Q: The target is a PAS domain-containing protein from Longimonas, and the starting design is a 64-residue minibinder.

Target: MPRLVTHASHLSFLTRLQQPMTTHASPVSAPASRPSSRSTAKEDTAPPIFSDSFWKRFQNGIDDFPVPVISVDETGTIQALSLAARRMLGYRAHDEIEPYFFTHVHGQNMHRVMRDLAHMVSAHTRRASWLVRLQTRGSRWRWFRIEAVNRLRAPEQCVVLRMRSV

Starting design: MDPFLEAFEEFVRIFDAASPDDQEEAFEEWEEYFREFGAGDPVNRYIFEFVRNFAERKLRRRRR

The two are predicted to dock like this:
């Protein structure tokens, strides 16, 4: 039987939530707002880091891939990490890594990443770019720039995340 | 300032700091809030599933 968790520390949480989300923007009111998916982006606009040679090498396996890359599926589960990505996060090649990607994402950054992934899954958005904190081995947070490319409908069946340290 | 974003960030903050019992209560409050205010949008439905999986993983589900 859940009672409000709020008595001490969480009252402000629910109090702030009392605003009605009639603006939930189920934007039916926003005319034609169902962004009918636009297979929007064309491949020829791909950033340099996702070149044809990148995809060719990616299909041969990501373990020895020279750039730090993570692939996740439509549920947010990590499918693979390149060795460079493991090292950038402080892991060794055979360390176990929690497979649910969002457990590694800082709470202040998590909504944007979830929302962008949700758009990729539901509306086929092609790309996203994030400045986010990820948790490294040993529970330290580090900032990364991540470029995400939606390959969920391609043979790779994943979203590919290329990471850079900042 | 998006109220849904504020609520999400506050939930995550509370959830990460809470005891297991308080985590379950916080998630149930979040779930009720989402069902009332977010469920009509397909994007928000995926977000709800991502949050549910996040909470389940944090609560004890990853032990295998």
């Amino acid at each position: 039987m859940p009672r409000l968790v709020t008595h001490a520390s969480h009252l402000s949480f629910l109090t702030r939530l009392q605003q009605p989300m009639t603006t939930h923007a189920s934007p039916v009111s926003a005319p034609a707002s169902r962004p009918s998916s636009r297979s929007t982006a064309k491949e020829d606009t791909a950033p340099p880091i996702f070149s044809d040679s990148f995809w060719k090498r990616f299909q041969n396996g990501i373990d020895d891939f020279p750039v730090p890359v993570i692939s996740v599926d439509e549920t947010g589960t990590i499918q693979a990490l390149s060795l460079a990505a493991r090292r950038m996060l402080g892991y060794r090649a055979h360390d176990e890594i929690e497979p649910y990607f969002f457990t590694h994402v800082h709470g202040q950054n998590m909504h944007r990443v979830m929302r962008d992934l949700a758009h990729m899954v539901s509306a086929h958005t092609r790309r996203a770019s994030w400045l986010v904190r990820l948790q490294t081995r040993g529970s330290r947070w580090r900032w990364f720039r991540i470029e995400a490319v939606n390959r969920l409908r391609a043979p790779e069946q994943c979203v590919v995340l290329r990471m850079r340290s900042v | 300032m998006d109220p849904f974003l504020e609520a999400f960030e506050e939930f995550v903050r509370i959830f990460d700091a809470a005891s297991p019992d308080d985590q379950e209560e916080a998630f149930e409050e979040w779930e009720e809030y989402f069902r009332e205010f977010g469920a009509g949008d397909p994007v928000n439905r995926y977000i709800f599933e991502f949050v549910r999986n996040f909470a389940e993983r944090k609560l004890r589900r990853r032990r295998r």

How does the binder sit?

A: Mostly on helices 1 and 3. On helix 3, F50 nestles among target T75, F102, M114, L117 and A118, flanked by binder Y46 and F54, while R57 forms a salt bridge with target E98. On helix 1, F8 lies against target M110, H111 and M114. Helix 2 rests Y33 on target L17. These structures and all the effects that follow are computed, with no experimental confirmation.

Q: Taking that design as the template, what does D41A do?

A: It is predicted to bind far more weakly, with no reliable placement on the target. D41 sits in a loop and has no consistent target contact, so contacts don't explain the loss. Aspartate just before a helix often stabilizes its first turn, a possible role here.

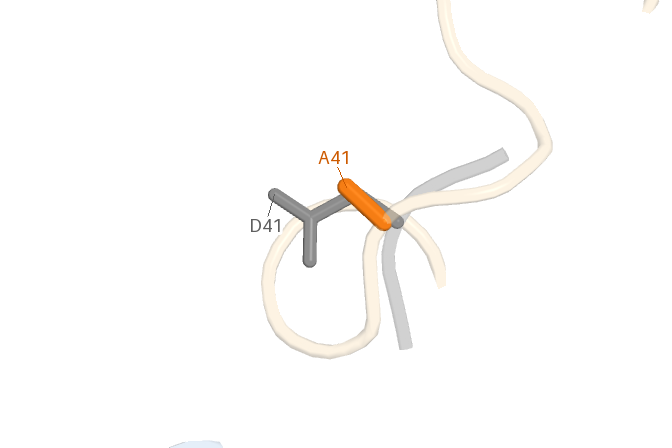
D41A, with no target residue near enough to draw; close-ups show old side chains in gray, new ones in orange and target residues in blue. In every panel, a dashed line is a polar contact in that particular model; a bond that most other predictions lack is treated as absent in the text.

Q: What about E10A+A26V?

A: Predicted binding is about the same, so the template stays. On helix 1, position 10 trades a salt bridge with target R16 for packing against target F13 as the pose shifts, suggesting that the bridge is dispensable. Position 26, on helix 2, engages the target in neither form.

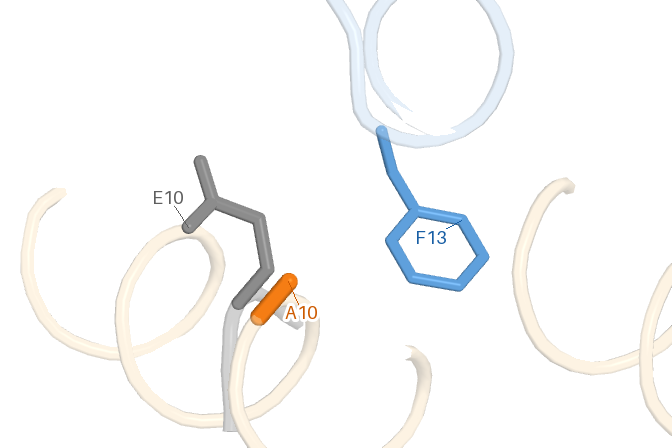
E10A beside target F13.

Q: And D41N+F54E+R57Y?

A: This variant is predicted to bind far more weakly and has no dependable pose. Glutamate puts a charge where F54 meets target F102, T103 and M110, and tyrosine cannot keep the salt bridge from R57 to target E98. Either could hurt, but so could losing binder D41 again.

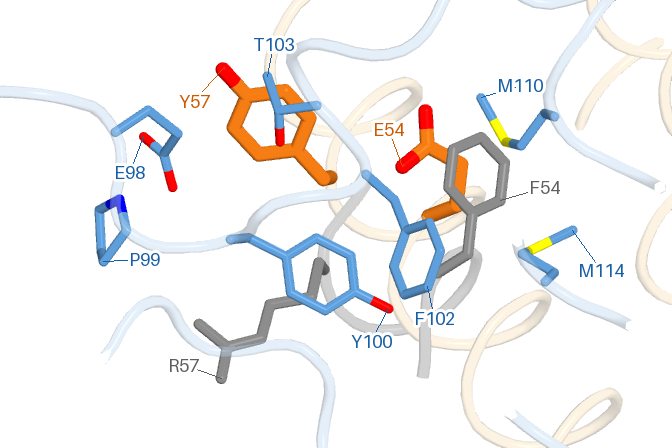
F54E+R57Y with target E98, Y100, F102, T103 and M110.

Q: How does E29G+R62Q fare?

A: It leaves predicted binding essentially unchanged and is not kept. E29 on helix 2 only grazes target F13 and L14, and glycine still brushes the latter. Position 62 on helix 3 has no lasting contact either way, so there seems little to lose.

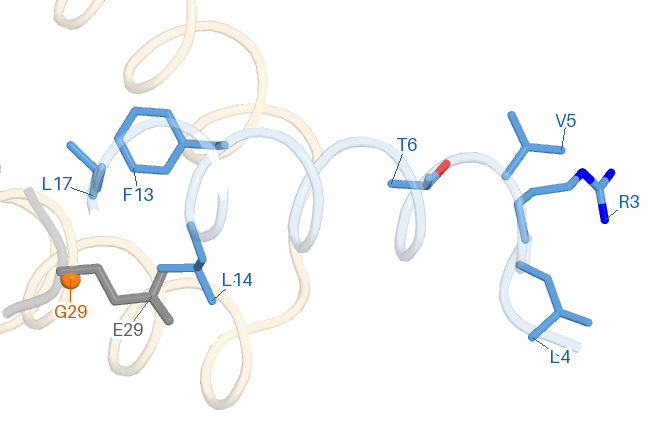
E29G near target F13, L14 and L17.

Q: What follows from F11L+E49M?

A: Predicted binding holds level, and the template stands. Position 11 stays out of the interface. On helix 3, E49 skims target Y100, whereas methionine leans on target T75. The pose shifts and binder V12 loses target M110, so gains and losses may cancel.

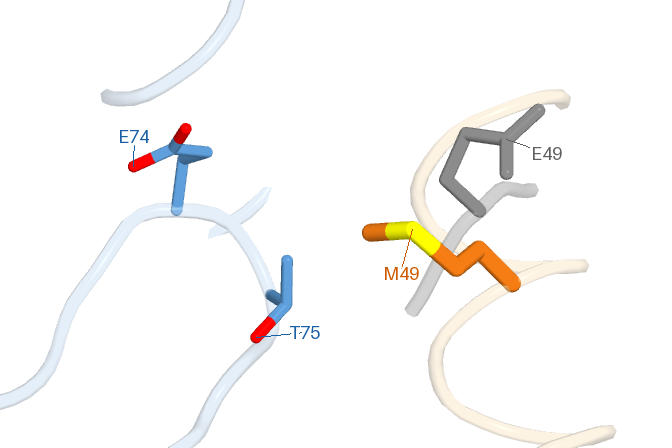
E49M beside target E74 and T75.

Q: What does V51A do alone?

A: It is predicted to bind more tightly and becomes the template. Valine on helix 3 presses against target M114, which alanine hardly reaches, and binder F8 loses target M110. Reduced contact doesn't itself explain a gain, but the pose shifts, so the smaller side chain may let the helix settle more comfortably.

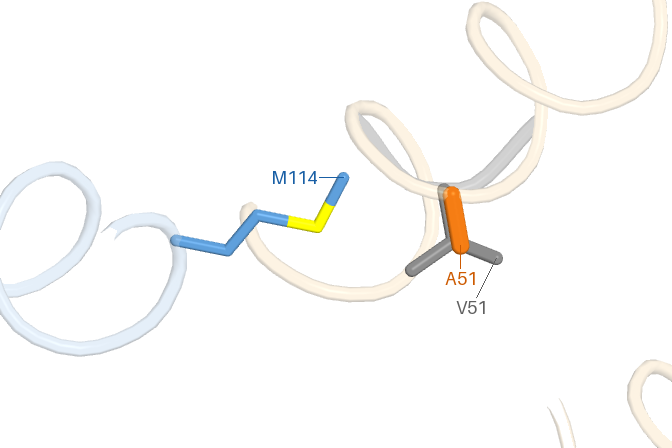
V51A beside target M114.

Q: With A51 in place, what about E49R+R57W?

A: Binding is predicted to stay about the same, and neither substitution is kept. Position 49 skims target Y100 with either charge. W57 replaces the salt bridge to target E98 with a hydrogen bond and lies against target E98 and T103, which may compensate.

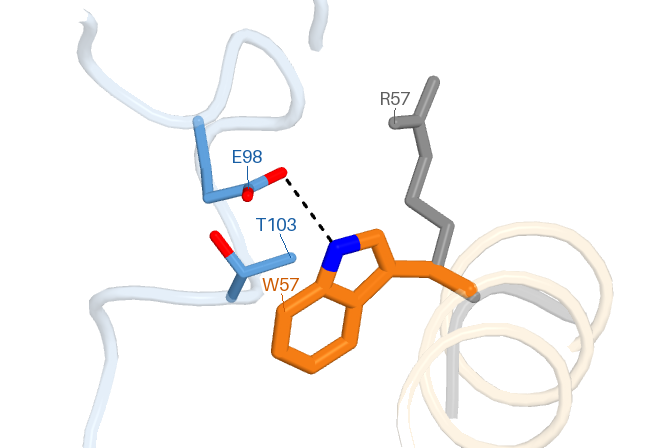
R57W with target E98 and T103.

Q: And E9F+N53D?

A: The pair is predicted to bind far more weakly, with no trustworthy pose. In the template, E9 rests on target H111 and N53 on target Y100. A bulky ring may fit poorly at the first site, or aspartate may be repelled by target E98 near the second; the effects can't be separated.

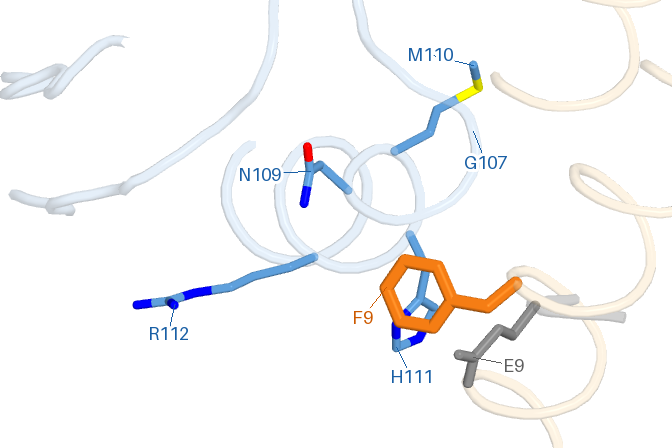
E9F near target G107, M110 and H111.

Q: How does E9Q+E36K+F54V compare?

A: It roughly matches the template in predicted binding and is set aside. Q9 lets go of target H111, and position 36 on helix 2 remains unengaged. V54 keeps target T103 and M110, exchanging target M114 for Y100 and F102. A smaller nonpolar residue seems tolerable there, at least in this combination.

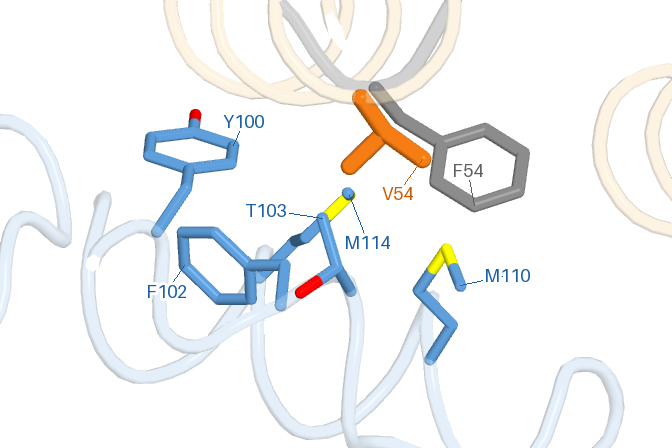
F54V among target Y100, F102, T103, M110 and M114.

Q: What happens with V43Q+F50W?

A: This variant is predicted to bind more weakly, despite new contacts. Q43 on helix 3 adds a hydrogen bond to its existing partner, target H119. W50 keeps phenylalanine's partners, reaches target V121 and hydrogen-bonds to the backbone of target E74. However, binder Y46 loses target A118 and binder I47 loses target R115, so the larger ring may displace its neighbours.

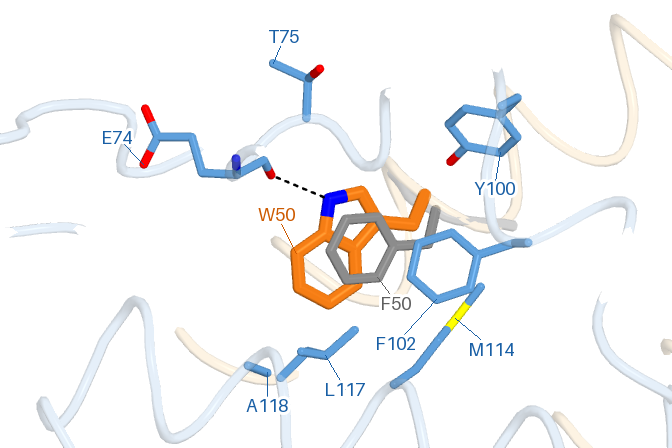
F50W among target E74, T75, F102, M114, L117 and A118.

Q: And F50N+R57Q?

A: It is predicted to bind far more weakly. N50 gains a hydrogen bond to target Y100 but gives up target T75, L117 and A118. Q57 hydrogen-bonds to target T103 in place of the salt bridge to target E98. A small polar residue probably fills the largely nonpolar pocket poorly, though both substitutions may contribute.

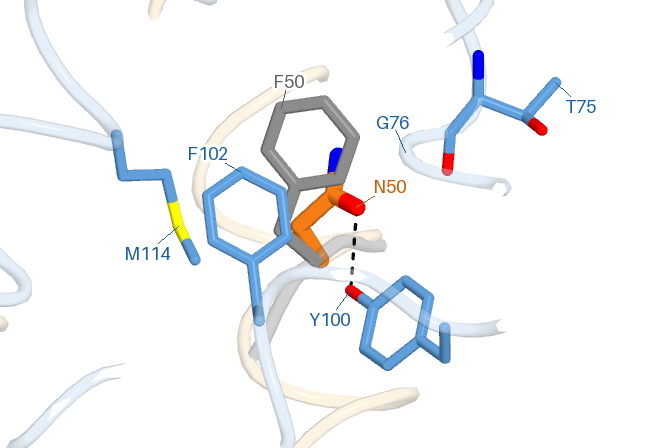
F50N with target T75, Y100, F102 and M114.

Q: What does V12A+F54I do?

A: The prediction is that it binds far more weakly. Shortening V12 on helix 1 removes its hold on target G107 and M110. I54 retains target M110 and M114 and swaps target T103 for Y100 and F102. Since the similar valine is tolerated at binder position 54, suspicion falls on V12A, although no variant isolates it.

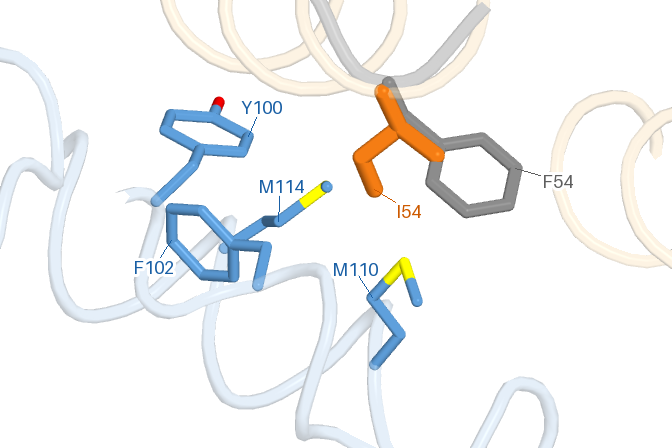
F54I with target Y100, F102, M110 and M114.

Q: What about F8D+F50R+A51K?

A: Together they are predicted to bind more weakly. D8 keeps target H111 but loses target M114. R50 hydrogen-bonds to the backbone of target T75 while leaving target L117 and A118, and K51 lies on target M114 and hydrogen-bonds to target H111. The new bonds apparently don't repay bringing charges onto a mostly nonpolar surface.

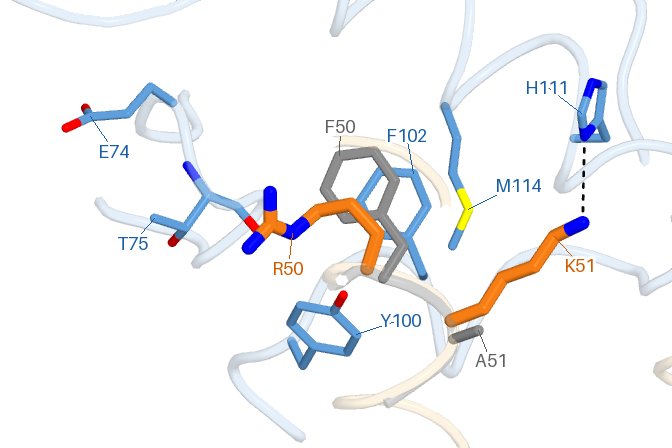
F50R+A51K with target T75, F102, H111 and M114.

Q: How does I14M+Y46T fare?

A: It is predicted to bind more tightly, and both substitutions join A51 in the template. On helix 1, flexible M14 reaches target F13 and R16, where isoleucine has no stable contact. T46 keeps tyrosine's packing against target A118 and V121 and hydrogen-bonds to target S122, as does the backbone of binder P42. The smaller residue may let this end of helix 3 approach more closely, but either substitution could supply the gain.

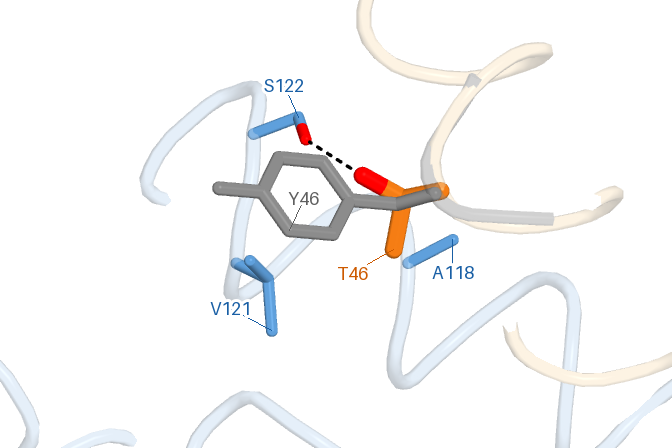
Y46T beside target A118, V121 and S122.

Q: From there, what does F8L+N53R do?

A: This pair is predicted to bind more tightly and is carried forward. L8 keeps phenylalanine's contacts with target H111 and M114. R53 still rests on target Y100, but its longer side chain adds hydrogen bonds to target T77 and the backbone of target T75. Those bonds are a plausible cause, though leucine and the shifted pose may also matter.

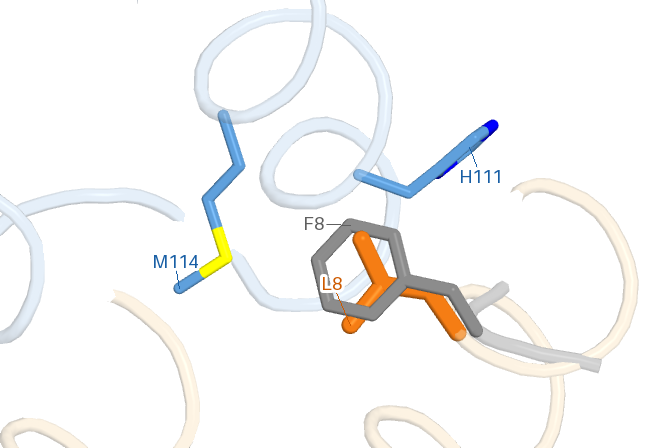
F8L beside target H111 and M114.

Q: And E9K+W30Y+F54W?

A: The variant is predicted to bind more tightly and becomes the template. K9 stays against target H111, and Y30 on helix 2 only brushes target L14, as tryptophan does. W54 keeps target M110 and exchanges target T103 for F102 and M114, while binder A51 loses its contact with target M114. The broad ring may cover this nonpolar patch better, though its share of the gain is unknown.

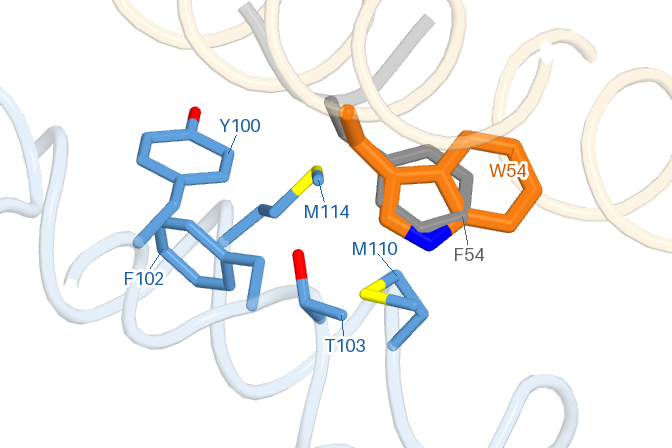
F54W among target F102, T103, M110 and M114.

Q: What happens with E29Y+Y33F?

A: It is predicted to bind more weakly, so the template stays. On helix 2, position 29 keeps target L14, and F33 keeps target L17 while adding target Q18. These local contacts don't explain the decline. Elsewhere, target M114 parts from binder W54 and meets binder I47 and A51, possibly a poorer arrangement.

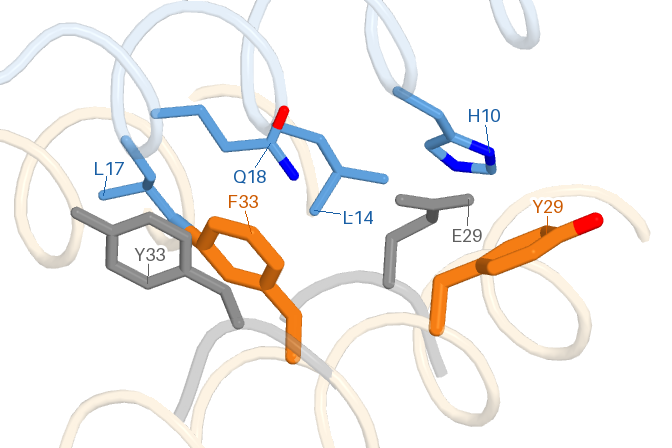
E29Y+Y33F with target H10, L14, L17 and Q18.

Q: Which design comes out best overall?

A: The one carrying F8L+E9K+I14M+W30Y+Y46T+V51A+N53R+F54W. It is predicted to bind far more tightly than the starting design, with a confidently modelled interface.

Final design: MDPFLEALKEFVRMFDAASPDDQEEAFEEYEEYFREFGAGDPVNRTIFEFARRWAERKLRRRRR

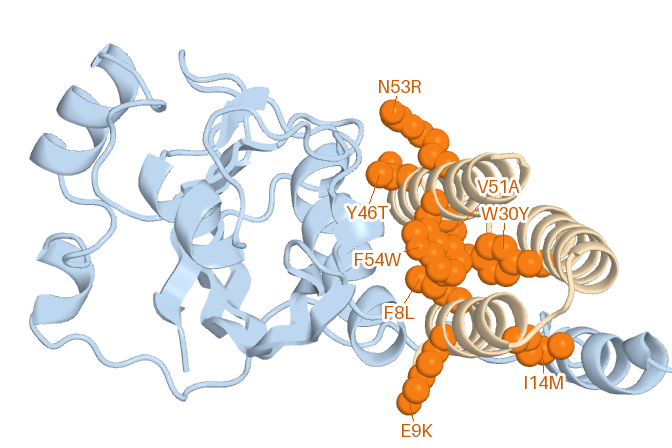
The whole final complex, with the target pale blue, the binder pale orange and side chains that differ from the start as orange spheres.

Q: What does this target want from a binder?

A: The predictions favor nonpolar coverage of target F102, M110, M114, L117 and A118, chiefly from helix 3. That means phenylalanine at binder position 50, a small alanine at 51 and a hydrophobic residue at 54, tryptophan in the best design. Helix 1 extends the coverage with L8 and V12, while M14 reaches target F13.

Around that core, they favor polar side chains that reach a partner: T46 to target S122, R53 to target T75 and T77, and R57 and R61 to target E98, although tryptophan also appears tolerable at 57. Among the retained substitutions, only V51A has support on its own; the others are favored in groups.

The predictions argue against replacing the binder's loop residue D41, even though it has no consistent target contact. They also disfavor combinations that replace F50, shorten V12, put charges at 8, 51 or 54, or pair F9 with D53 or Y29 with F33. Extra hydrogen bonds do not appear to make up for disturbing the nonpolar core.